The target is the RNA polymerase sigma-70 region 2 domain-containing protein from Sorangium cellulosum, or one domain of it; proteins of this family help bacterial RNA polymerase find its promoters. Its sequence is: MERILAERRWIAARVTSGGVPRRDREDVVQAVIVAAWMAVEADRYRPDPSVAPRRALLGWLFGIVWRKVGHHVNRAWVRREIPMADPWSALPS

Against it sits a minibinder of 91 residues, the starting design: MSKEEELEKLFKELAKEFKKKVEKKRKKLKAIDDDDDFFDEMFDIAISFQKKQRKRALKFAKKLGGDAEDVFDKINDKMADVFTEMFKELS

Structure prediction before any mutation:
């Protein structure tokens, strides 16, 4: 938990490198931290004890970052390349 | 062939291609002791592959129809599992 928060700068660097726009970065970083926290609370973090503790943590966080960044960036990219049938569906109306 | 069978075929092709990219760098990756440097290298491979993943998923959606965002999400989630597998093998 505290170890997840200690890696916030690492997470932010990966979110930036993954192509998340500046205006969305804080939200995506927060989504990663929340997902990791919830997984730890649900006893889903099971690091390999033969791997150094930080390396094991970063490998696990990498998977979460991949999911969140990919979900965010891919959806935005697809919407530019494959327009929605109703272009207003993404906006409050 | 059903759309679900085509999607599974696409996933298997992408997974095979990613595993090949990582395998070419296996010795380099296993020799990296610094955690930041190790994950910089892994992330470079993953990011370059994610662009290929996007192009392939877009082509899939245009050819077979359907929700392109759903195709991307499914492939992306499955590829996260492939990364976890490869990380365990490198550690």
């Amino acid at each position: 938990m505290e170890r997840i928060l200690a890696e916030r700068r690492w997470i932010a660097a990966r979110v930036t490198s993954g192509g998340v726009p500046r205006r969305d970065r804080e939200d995506v970083v927060q989504a990663v931290i929340v997902a990791a926290w919830m997984a730890v609370e649900a006893d889903r973090y099971r690091p390999d004890p033969s791997v150094a503790p930080r390396r094991a943590l970063l490998g696990w966080l990498f998977g979460i970052v991949w999911r969140k960044v990919g979900h965010h960036v891919n959806r935005a990219w697809v919407r530019r390349e494959i327009p929605m049938a109703d272009p207003w569906s993404a906006l409050p109306s | 062939m059903s759309k679900e069978e085509e999607l599974e075929k696409l996933f298997k092709e992408l997974a095979k291609e990613f595993k090949k990219k990582v395998e070419k760098k296996r010795k380099k990756l296993k020799a990296i002791d610094d955690d930041d440097d190790f994950f910089d290298e892994m992330f470079d491979i993953a990011i370059s592959f994610q662009k290929k993943q996007r192009k392939r998923a877009l082509k899939f959606a245009k050819k077979l129809g359907g929700d392109a965002e759903d195709v991307f999400d499914k492939i992306n989630d499955k590829m996260a599992d492939v990364f976890t597998e490869m990380f365990k093998e490198l550690s």

Everything said here about structure or outcome is a model's prediction; none of it has been measured at the bench.

How does this binder sit? Two of its helices do nearly all the work. On helix 2, binder Phe39, Met42, Phe43 and Ala46 gather around the target's Phe62, with Trp66 close by, while further along Arg54 and Leu58 lie against target Trp77. On helix 3, Asn76 hydrogen-bonds to target Trp66. Around this greasy core, acids face arginines: binder Asp35 with target Arg55, Asp36 with Arg54, Asp40 with Arg14, Glu69 with Arg75 and Arg79, and Asp81 with Arg67. This design is the first baseline, and each variant below changes two binder residues of whatever baseline then stands.

What if an acid and a greasy ring on helix 2 both change, Asp35→Tyr and Phe43→Gln? The variant scores level with the baseline, which stays. Asp35 gives up its salt bridge with target Arg55, but Tyr35 lies against Arg54, Arg55 and Leu58. Gln43 loses Gly18 yet hydrogen-bonds to Arg14. Perhaps the new contacts offset the lost ones.

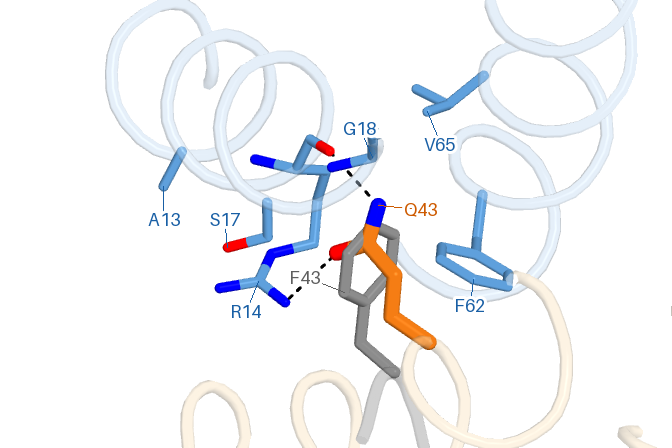
Binder Phe43→Gln beside target Arg14, Ser17, Gly18 and Phe62, with the old side chain gray, the new one orange and the target blue. Only one of the repeated predictions is pictured each time, with dashes for its possible hydrogen bonds; the text goes by what most predictions agree on, which may be fewer bonds.

Can two other aromatic rings be trimmed, with Phe39→Met on helix 2 and Phe83→Thr on helix 3? The pair is predicted to be tolerated, with no real change, and the baseline is kept. Phe39 touches five target residues, Trp10, Arg55, Leu58, Gly59 and Phe62, whereas Met39 keeps only Arg55. Thr83 stays on Trp66 and adds Phe62. So large a loss of contact at 39 would suggest a cost, and the contacts don't explain why none appears.

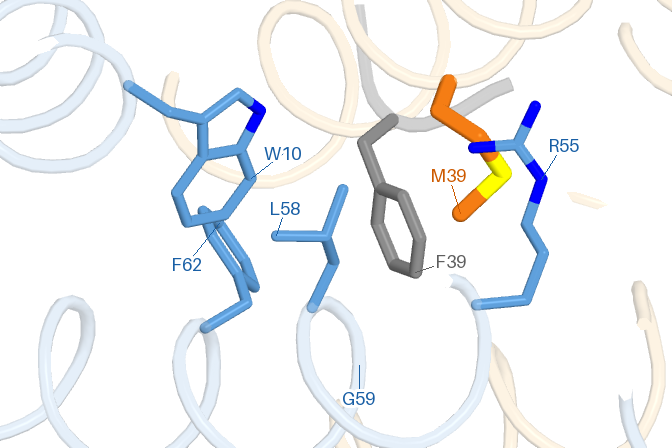
Binder Phe39→Met near target Trp10, Arg55, Leu58, Gly59 and Phe62.

Does the far end of helix 2 need its grease? Try Lys55→Ala with Leu58→Glu. This variant ranks about equal to the baseline, which remains in place. Leu58 rests on target Trp77, Glu81 and Ile82; Glu58 holds none of them steadily. Lys55 has only a faint contact with Trp77 to lose. New hydrogen bonds from Glu69 and Asp73 to target Asn74 may compensate.

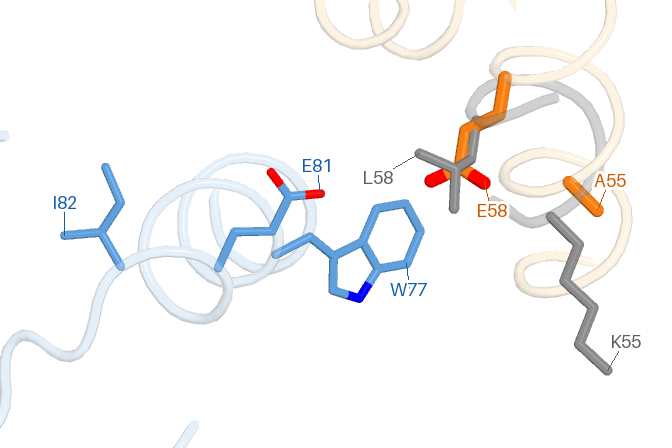
Binder Leu58→Glu and Lys55→Ala by target Trp77, Glu81 and Ile82.

And if one side chain is lengthened while another turns polar, Ile47→Met and Phe72→Asn? Neither a predicted gain nor a loss follows, so the baseline stands. Met47 keeps the contact with target Gly18. Phe72 touches only Asn74 here, and Asn72 stays there while adding a hydrogen bond, a plausible exchange of grease for polarity.

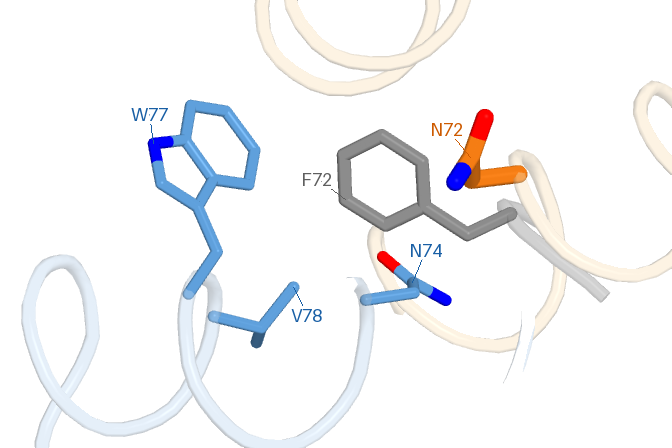
Binder Phe72→Asn facing target Asn74, Trp77 and Val78.

What do two conservative edits do near target Arg55, Ile32→Val in the loop and Asp35→Glu at the start of helix 2? The variant ranks worse, and it is set aside. Glu35 keeps both the contact and the salt bridge with Arg55. Val32, however, no longer makes the backbone hydrogen bond to that arginine. That missing bond may matter, though the two edits can't be separated.

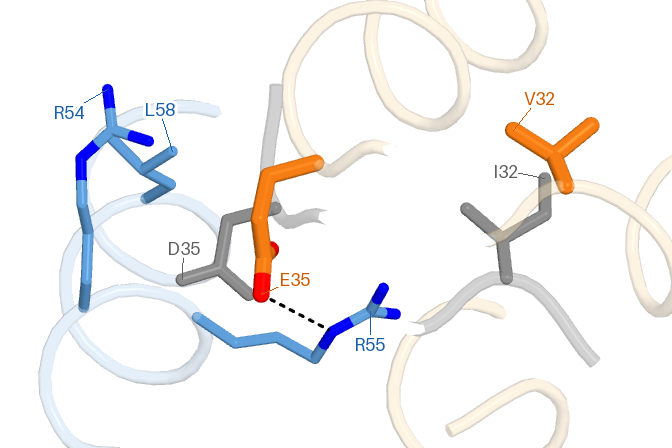
Binder Asp35→Glu and Ile32→Val around target Arg54, Arg55 and Leu58.

Suppose Asp35→Tyr returns, this time beside Arg54→Met. Binding is predicted to be greatly diminished, and the baseline holds. Tyr35 still touches target Arg55, without the salt bridge. Met54 keeps Arg54's neighbors, Asn74 and Trp77, and even adds Val73, so the contacts alone don't account for the size of the drop. The same Tyr35 was tolerated beside Gln43, which turns suspicion toward position 54.

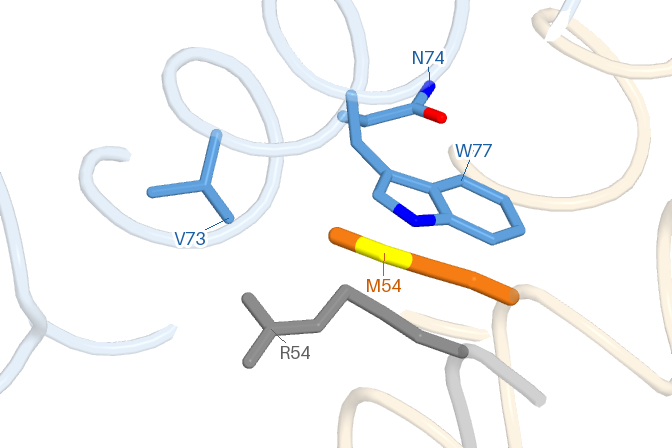
Binder Arg54→Met against target Val73, Asn74 and Trp77.

Would a positive charge at 54 be enough? Arg54→Lys is tried with Phe39→Leu. The pair is predicted to be severely damaging, and the baseline doesn't move. Lys54 stays on target Trp77 but loses Asn74, and Leu39 keeps only Leu58 of Phe39's five neighbors. If position 54 is to blame, charge alone seems not to replace arginine; the shrunken residue 39 remains a second suspect.

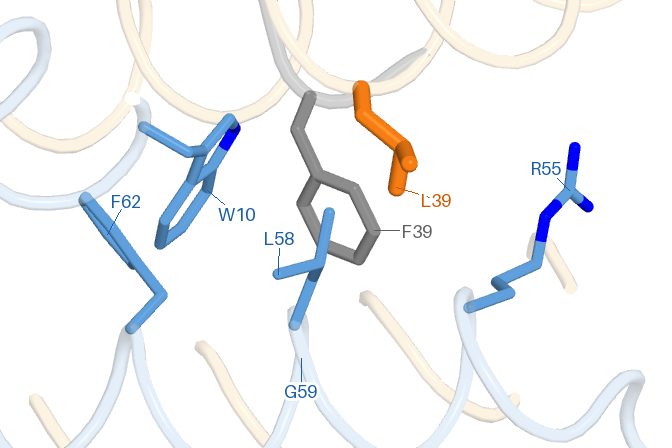
Binder Phe39→Leu near target Trp10, Arg55, Leu58, Gly59 and Phe62.

How about swapping rings for more polar rings, Phe43→His and Phe72→Tyr? The score neither rises nor falls appreciably, and the baseline is unchanged. His43 keeps target Arg14, Ser17 and Phe62, losing only Gly18. Tyr72 holds Asn74 and reaches Gly70. Both edits retain aromatic character, which probably helps them keep most of their contacts.

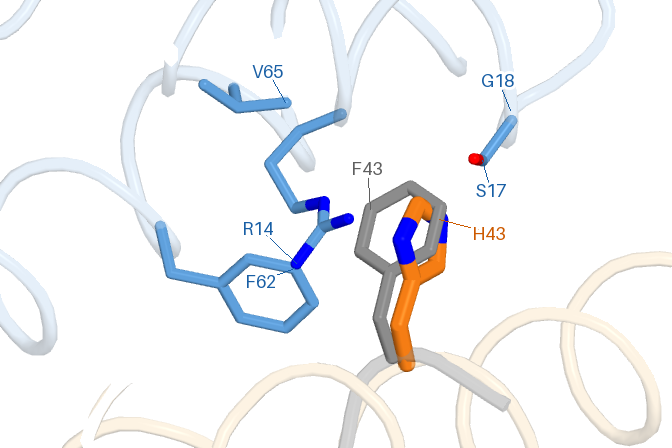
Binder Phe43→His beside target Arg14, Ser17, Gly18 and Phe62.

What if Asp35 loses its charge but little of its size, Asp35→Asn, while Phe83→His alters helix 3? This variant ranks better than the baseline, and both edits are carried forward. Asn35 replaces the salt bridge to target Arg55 with a hydrogen bond and stays in contact. His83 keeps Trp66 and adds Phe62. A neutral amide can still bond to arginine, so the lost charge may cost little, but the gain belongs to the pair.

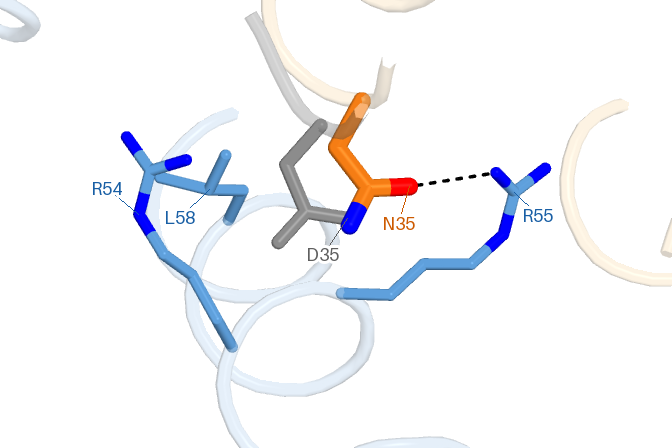
Binder Asp35→Asn by target Arg54, Arg55 and Leu58.

Now both residues near target Trp77 trade shapes: Leu58→Phe and Phe72→Leu. Which way does it go? The variant scores above the baseline and replaces it. Leu58 touches only Trp77 in this baseline; Phe58 covers Trp77, Val78, Glu81 and Ile82. Leu72 keeps Asn74 and Trp77 but drops Val78. The larger ring at 58 plausibly buries more greasy surface, though neither edit is tested alone.

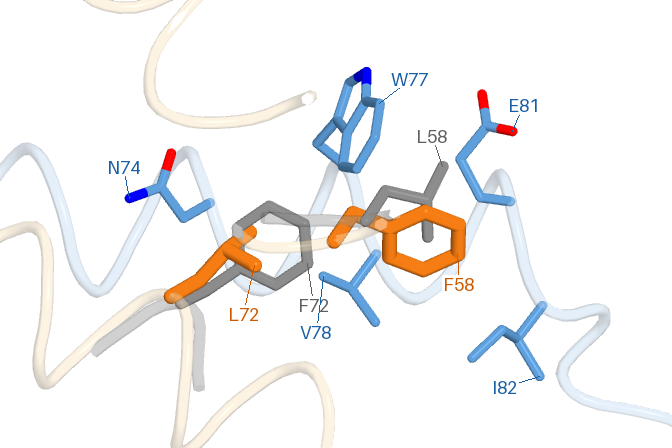
Binder Phe72→Leu and Leu58→Phe around target Trp77, Val78, Glu81 and Ile82.

Can the new Leu72 become polar, Leu72→Gln, while His83→Val removes the other ring? The variant ranks far worse, leaving the baseline as it was. Gln72 keeps target Asn74, with a hydrogen bond from its backbone, but loses Trp77. Val83 still touches Phe62 and Trp66. A polar side chain may be a poor trade beside tryptophan, yet the change at 83 could also contribute.

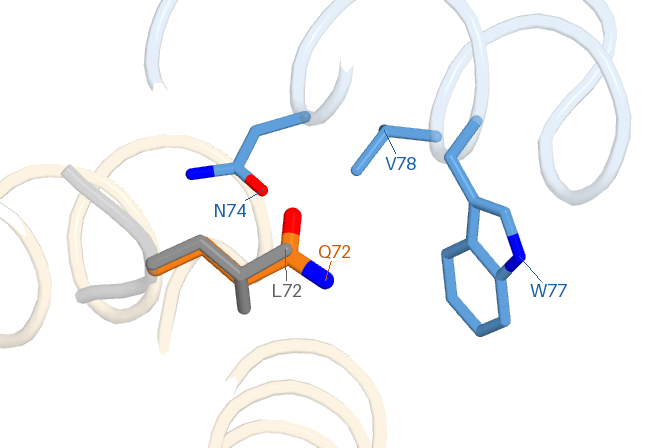
Binder Leu72→Gln facing target Asn74, Trp77 and Val78.

Does an aromatic ring serve in place of an acid on helix 3? Here Glu69→Tyr comes with Ala80→Thr. The result is a large predicted loss, and the baseline survives. Tyr69 remains on target Arg75 and gains Asn74, but it drops Val78 and carries no negative charge to offer the arginine. Thr80 trades Trp66 for Gly63. Nearby, Asn76 loses two of its hydrogen bonds to Trp66, a likely part of the cost whichever edit causes it.

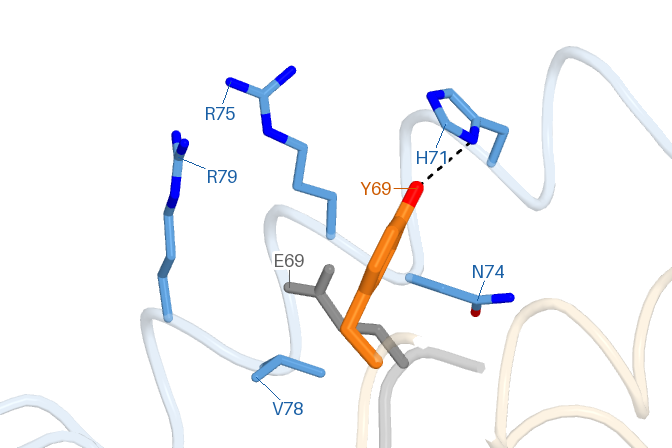
Binder Glu69→Tyr among target His71, Asn74, Arg75, Val78 and Arg79.

What becomes of Phe39→Leu when its partner is Gln50→Met instead? The variant is predicted to be tolerated, level with the baseline, which stays. Leu39 keeps only target Arg55 and Leu58, and Met50 stays on Trp66. The whole pose shifts: Phe43 moves onto Trp10, Leu58 and Gly59, perhaps filling in for the missing ring.

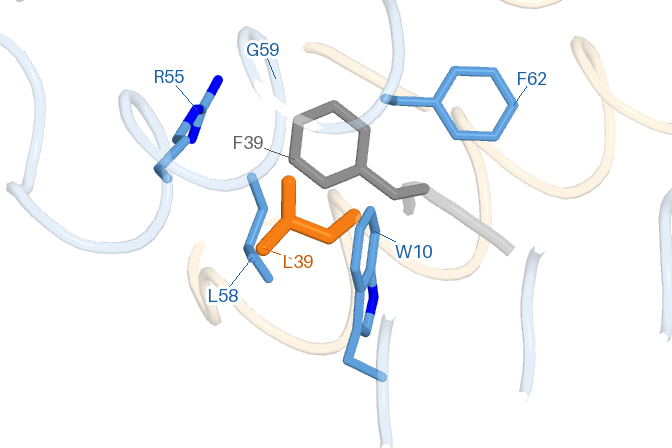
Binder Phe39→Leu near target Trp10, Arg55, Leu58, Gly59 and Phe62.

Could two small steps toward polarity pass, Met42→Gln on helix 2 and Ala68→Gln on helix 3? The pair ranks worse, and the baseline is retained. Met42 touches target Phe62; Gln42 has no lasting contact. Ala68 sits on Val78, where Gln68 makes only a fleeting one. Polar side chains are probably a weaker match for these greasy neighbors.

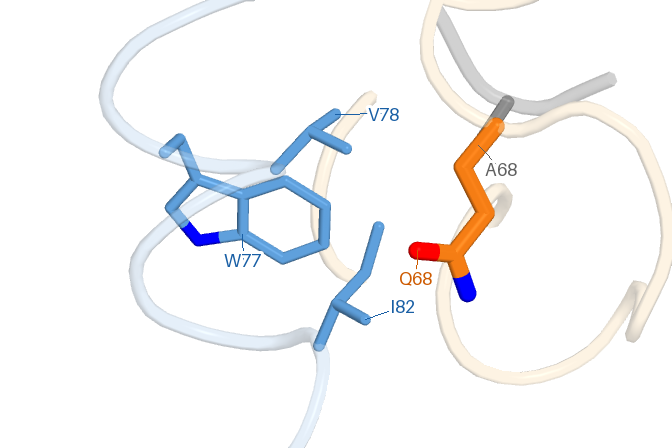
Binder Ala68→Gln by target Trp77, Val78 and Ile82.

What if charge and grease change places along helix 2, with Gln50→Asp and Lys55→Leu? Predicted binding holds steady, so the baseline does too. Asp50 remains against target Trp66. Leu55 gains firm contact with Trp77 and Trp88, while Phe58 loses Ile82 and Glu69 loses Val78. Gains and losses may roughly cancel.

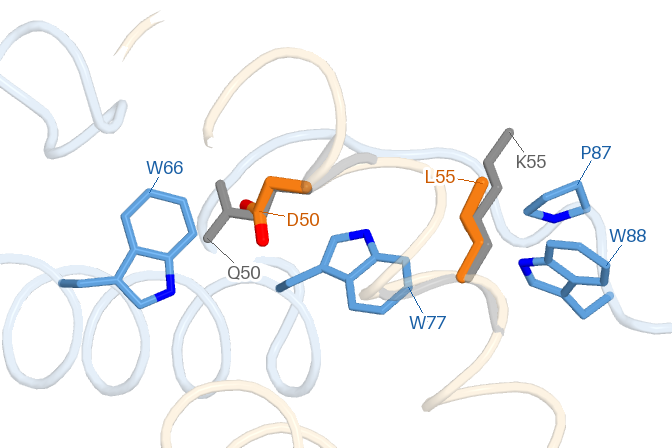
Binder Gln50→Asp and Lys55→Leu near target Trp66, Trp77, Pro87 and Trp88, with the old binder laid onto the new pose.

Is the ring at 58 worth keeping? Phe58→Leu tests it, alongside Asp77→Glu. The variant scores below the baseline and goes no further. Leu58 loses target Val78 and Glu81, keeping Trp77 and Ile82. Glu77 gains a salt bridge with Arg67 but gives up both its contact and its hydrogen bond with His71. The smaller side chain at 58 may cover too little, though residue 77 shares the doubt.

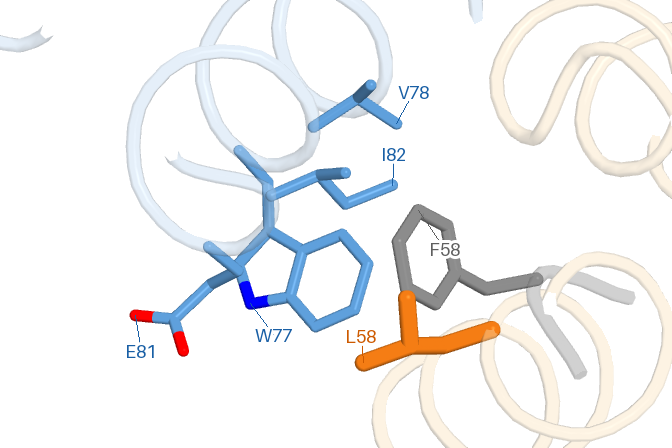
Binder Phe58→Leu against target Trp77, Val78, Glu81 and Ile82.

And a ring with a hydroxyl, Phe58→Tyr, paired with Ala68→Val? This one ranks about the same, and the baseline is kept. Tyr58 holds only target Ile82, and Val68 has a weaker hold on Val78 than Ala68. Glu69 does gain a salt bridge with Arg75, which may offset part of the loss.

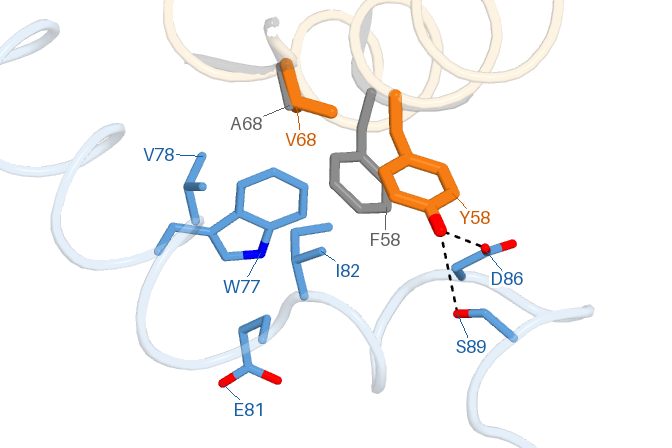
Binder Phe58→Tyr and Ala68→Val near target Trp77, Val78, Glu81 and Ile82.

What follows when another acid becomes its amide, Asp73→Asn, and Thr84→Gln lengthens a side chain that touches nothing? The pair is predicted to be advantageous and becomes the baseline. Asn73 keeps target His71, exchanging a salt bridge with Arg75 for a hydrogen bond to Asn74. Gln84 hydrogen-bonds to the backbone of Gly59, where Thr84 has no steady contact. The added polar bonds plausibly help, with credit shared.

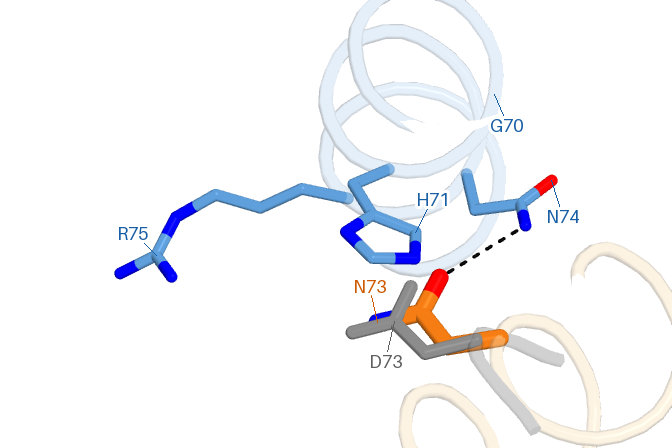
Binder Asp73→Asn by target Gly70, His71, Asn74 and Arg75.

That last variant is the best overall, and is predicted to rank far better than the starting design. It carries Asn35, Phe58, Leu72, Asn73, His83 and Gln84: MSKEEELEKLFKELAKEFKKKVEKKRKKLKAIDDNDDFFDEMFDIAISFQKKQRKRAFKFAKKLGGDAEDVLNKINDKMADVHQEMFKELS

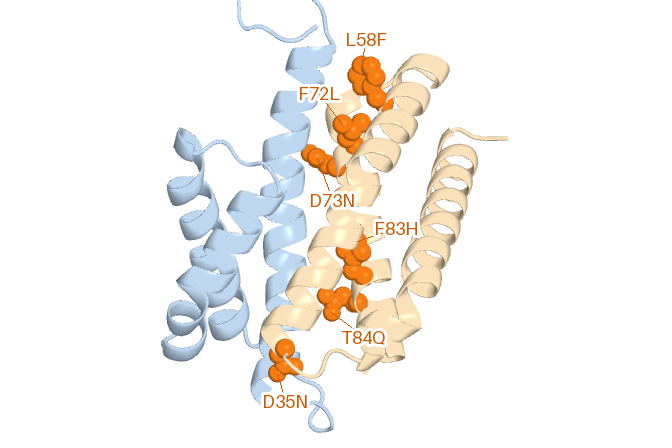
The whole final complex, target pale blue and binder pale orange, with the side chains that differ from the start as orange spheres.

So what does this target want from a binder? The predictions favor a greasy helix face against target Phe62 and Trp66, supplied by binder positions 39, 42, 43, 46 and 47. It has some slack: 39 accepts Met and, with one partner, Leu, while 43 accepts Gln or His. Gln at 42 is best avoided, though it was tried only with Gln68.

Around target Trp77, keep Arg54. Met and Lys there both accompany large losses, while their partner edits are tolerated in other company. Position 58 favors an aromatic ring, since Phe arrives with a gain, Tyr is tolerated and a return to Leu accompanies a loss. At 72, Leu looks better than Gln, with doubt left by the paired edits.

For the polar rim, the predictions favor Asn at 35 and 73, Gln at 84, and an acid at 69 facing target Arg75. His suits 83 better than Val seems to. Asn76, with its bonds to Trp66, and the acids at 36, 40 and 81, opposite arginines, are never varied, so keeping them is merely prudent. Positions 50 and 55 look forgiving. Above all, avoid giving up arginine at 54, or the acid at 69, merely to add grease.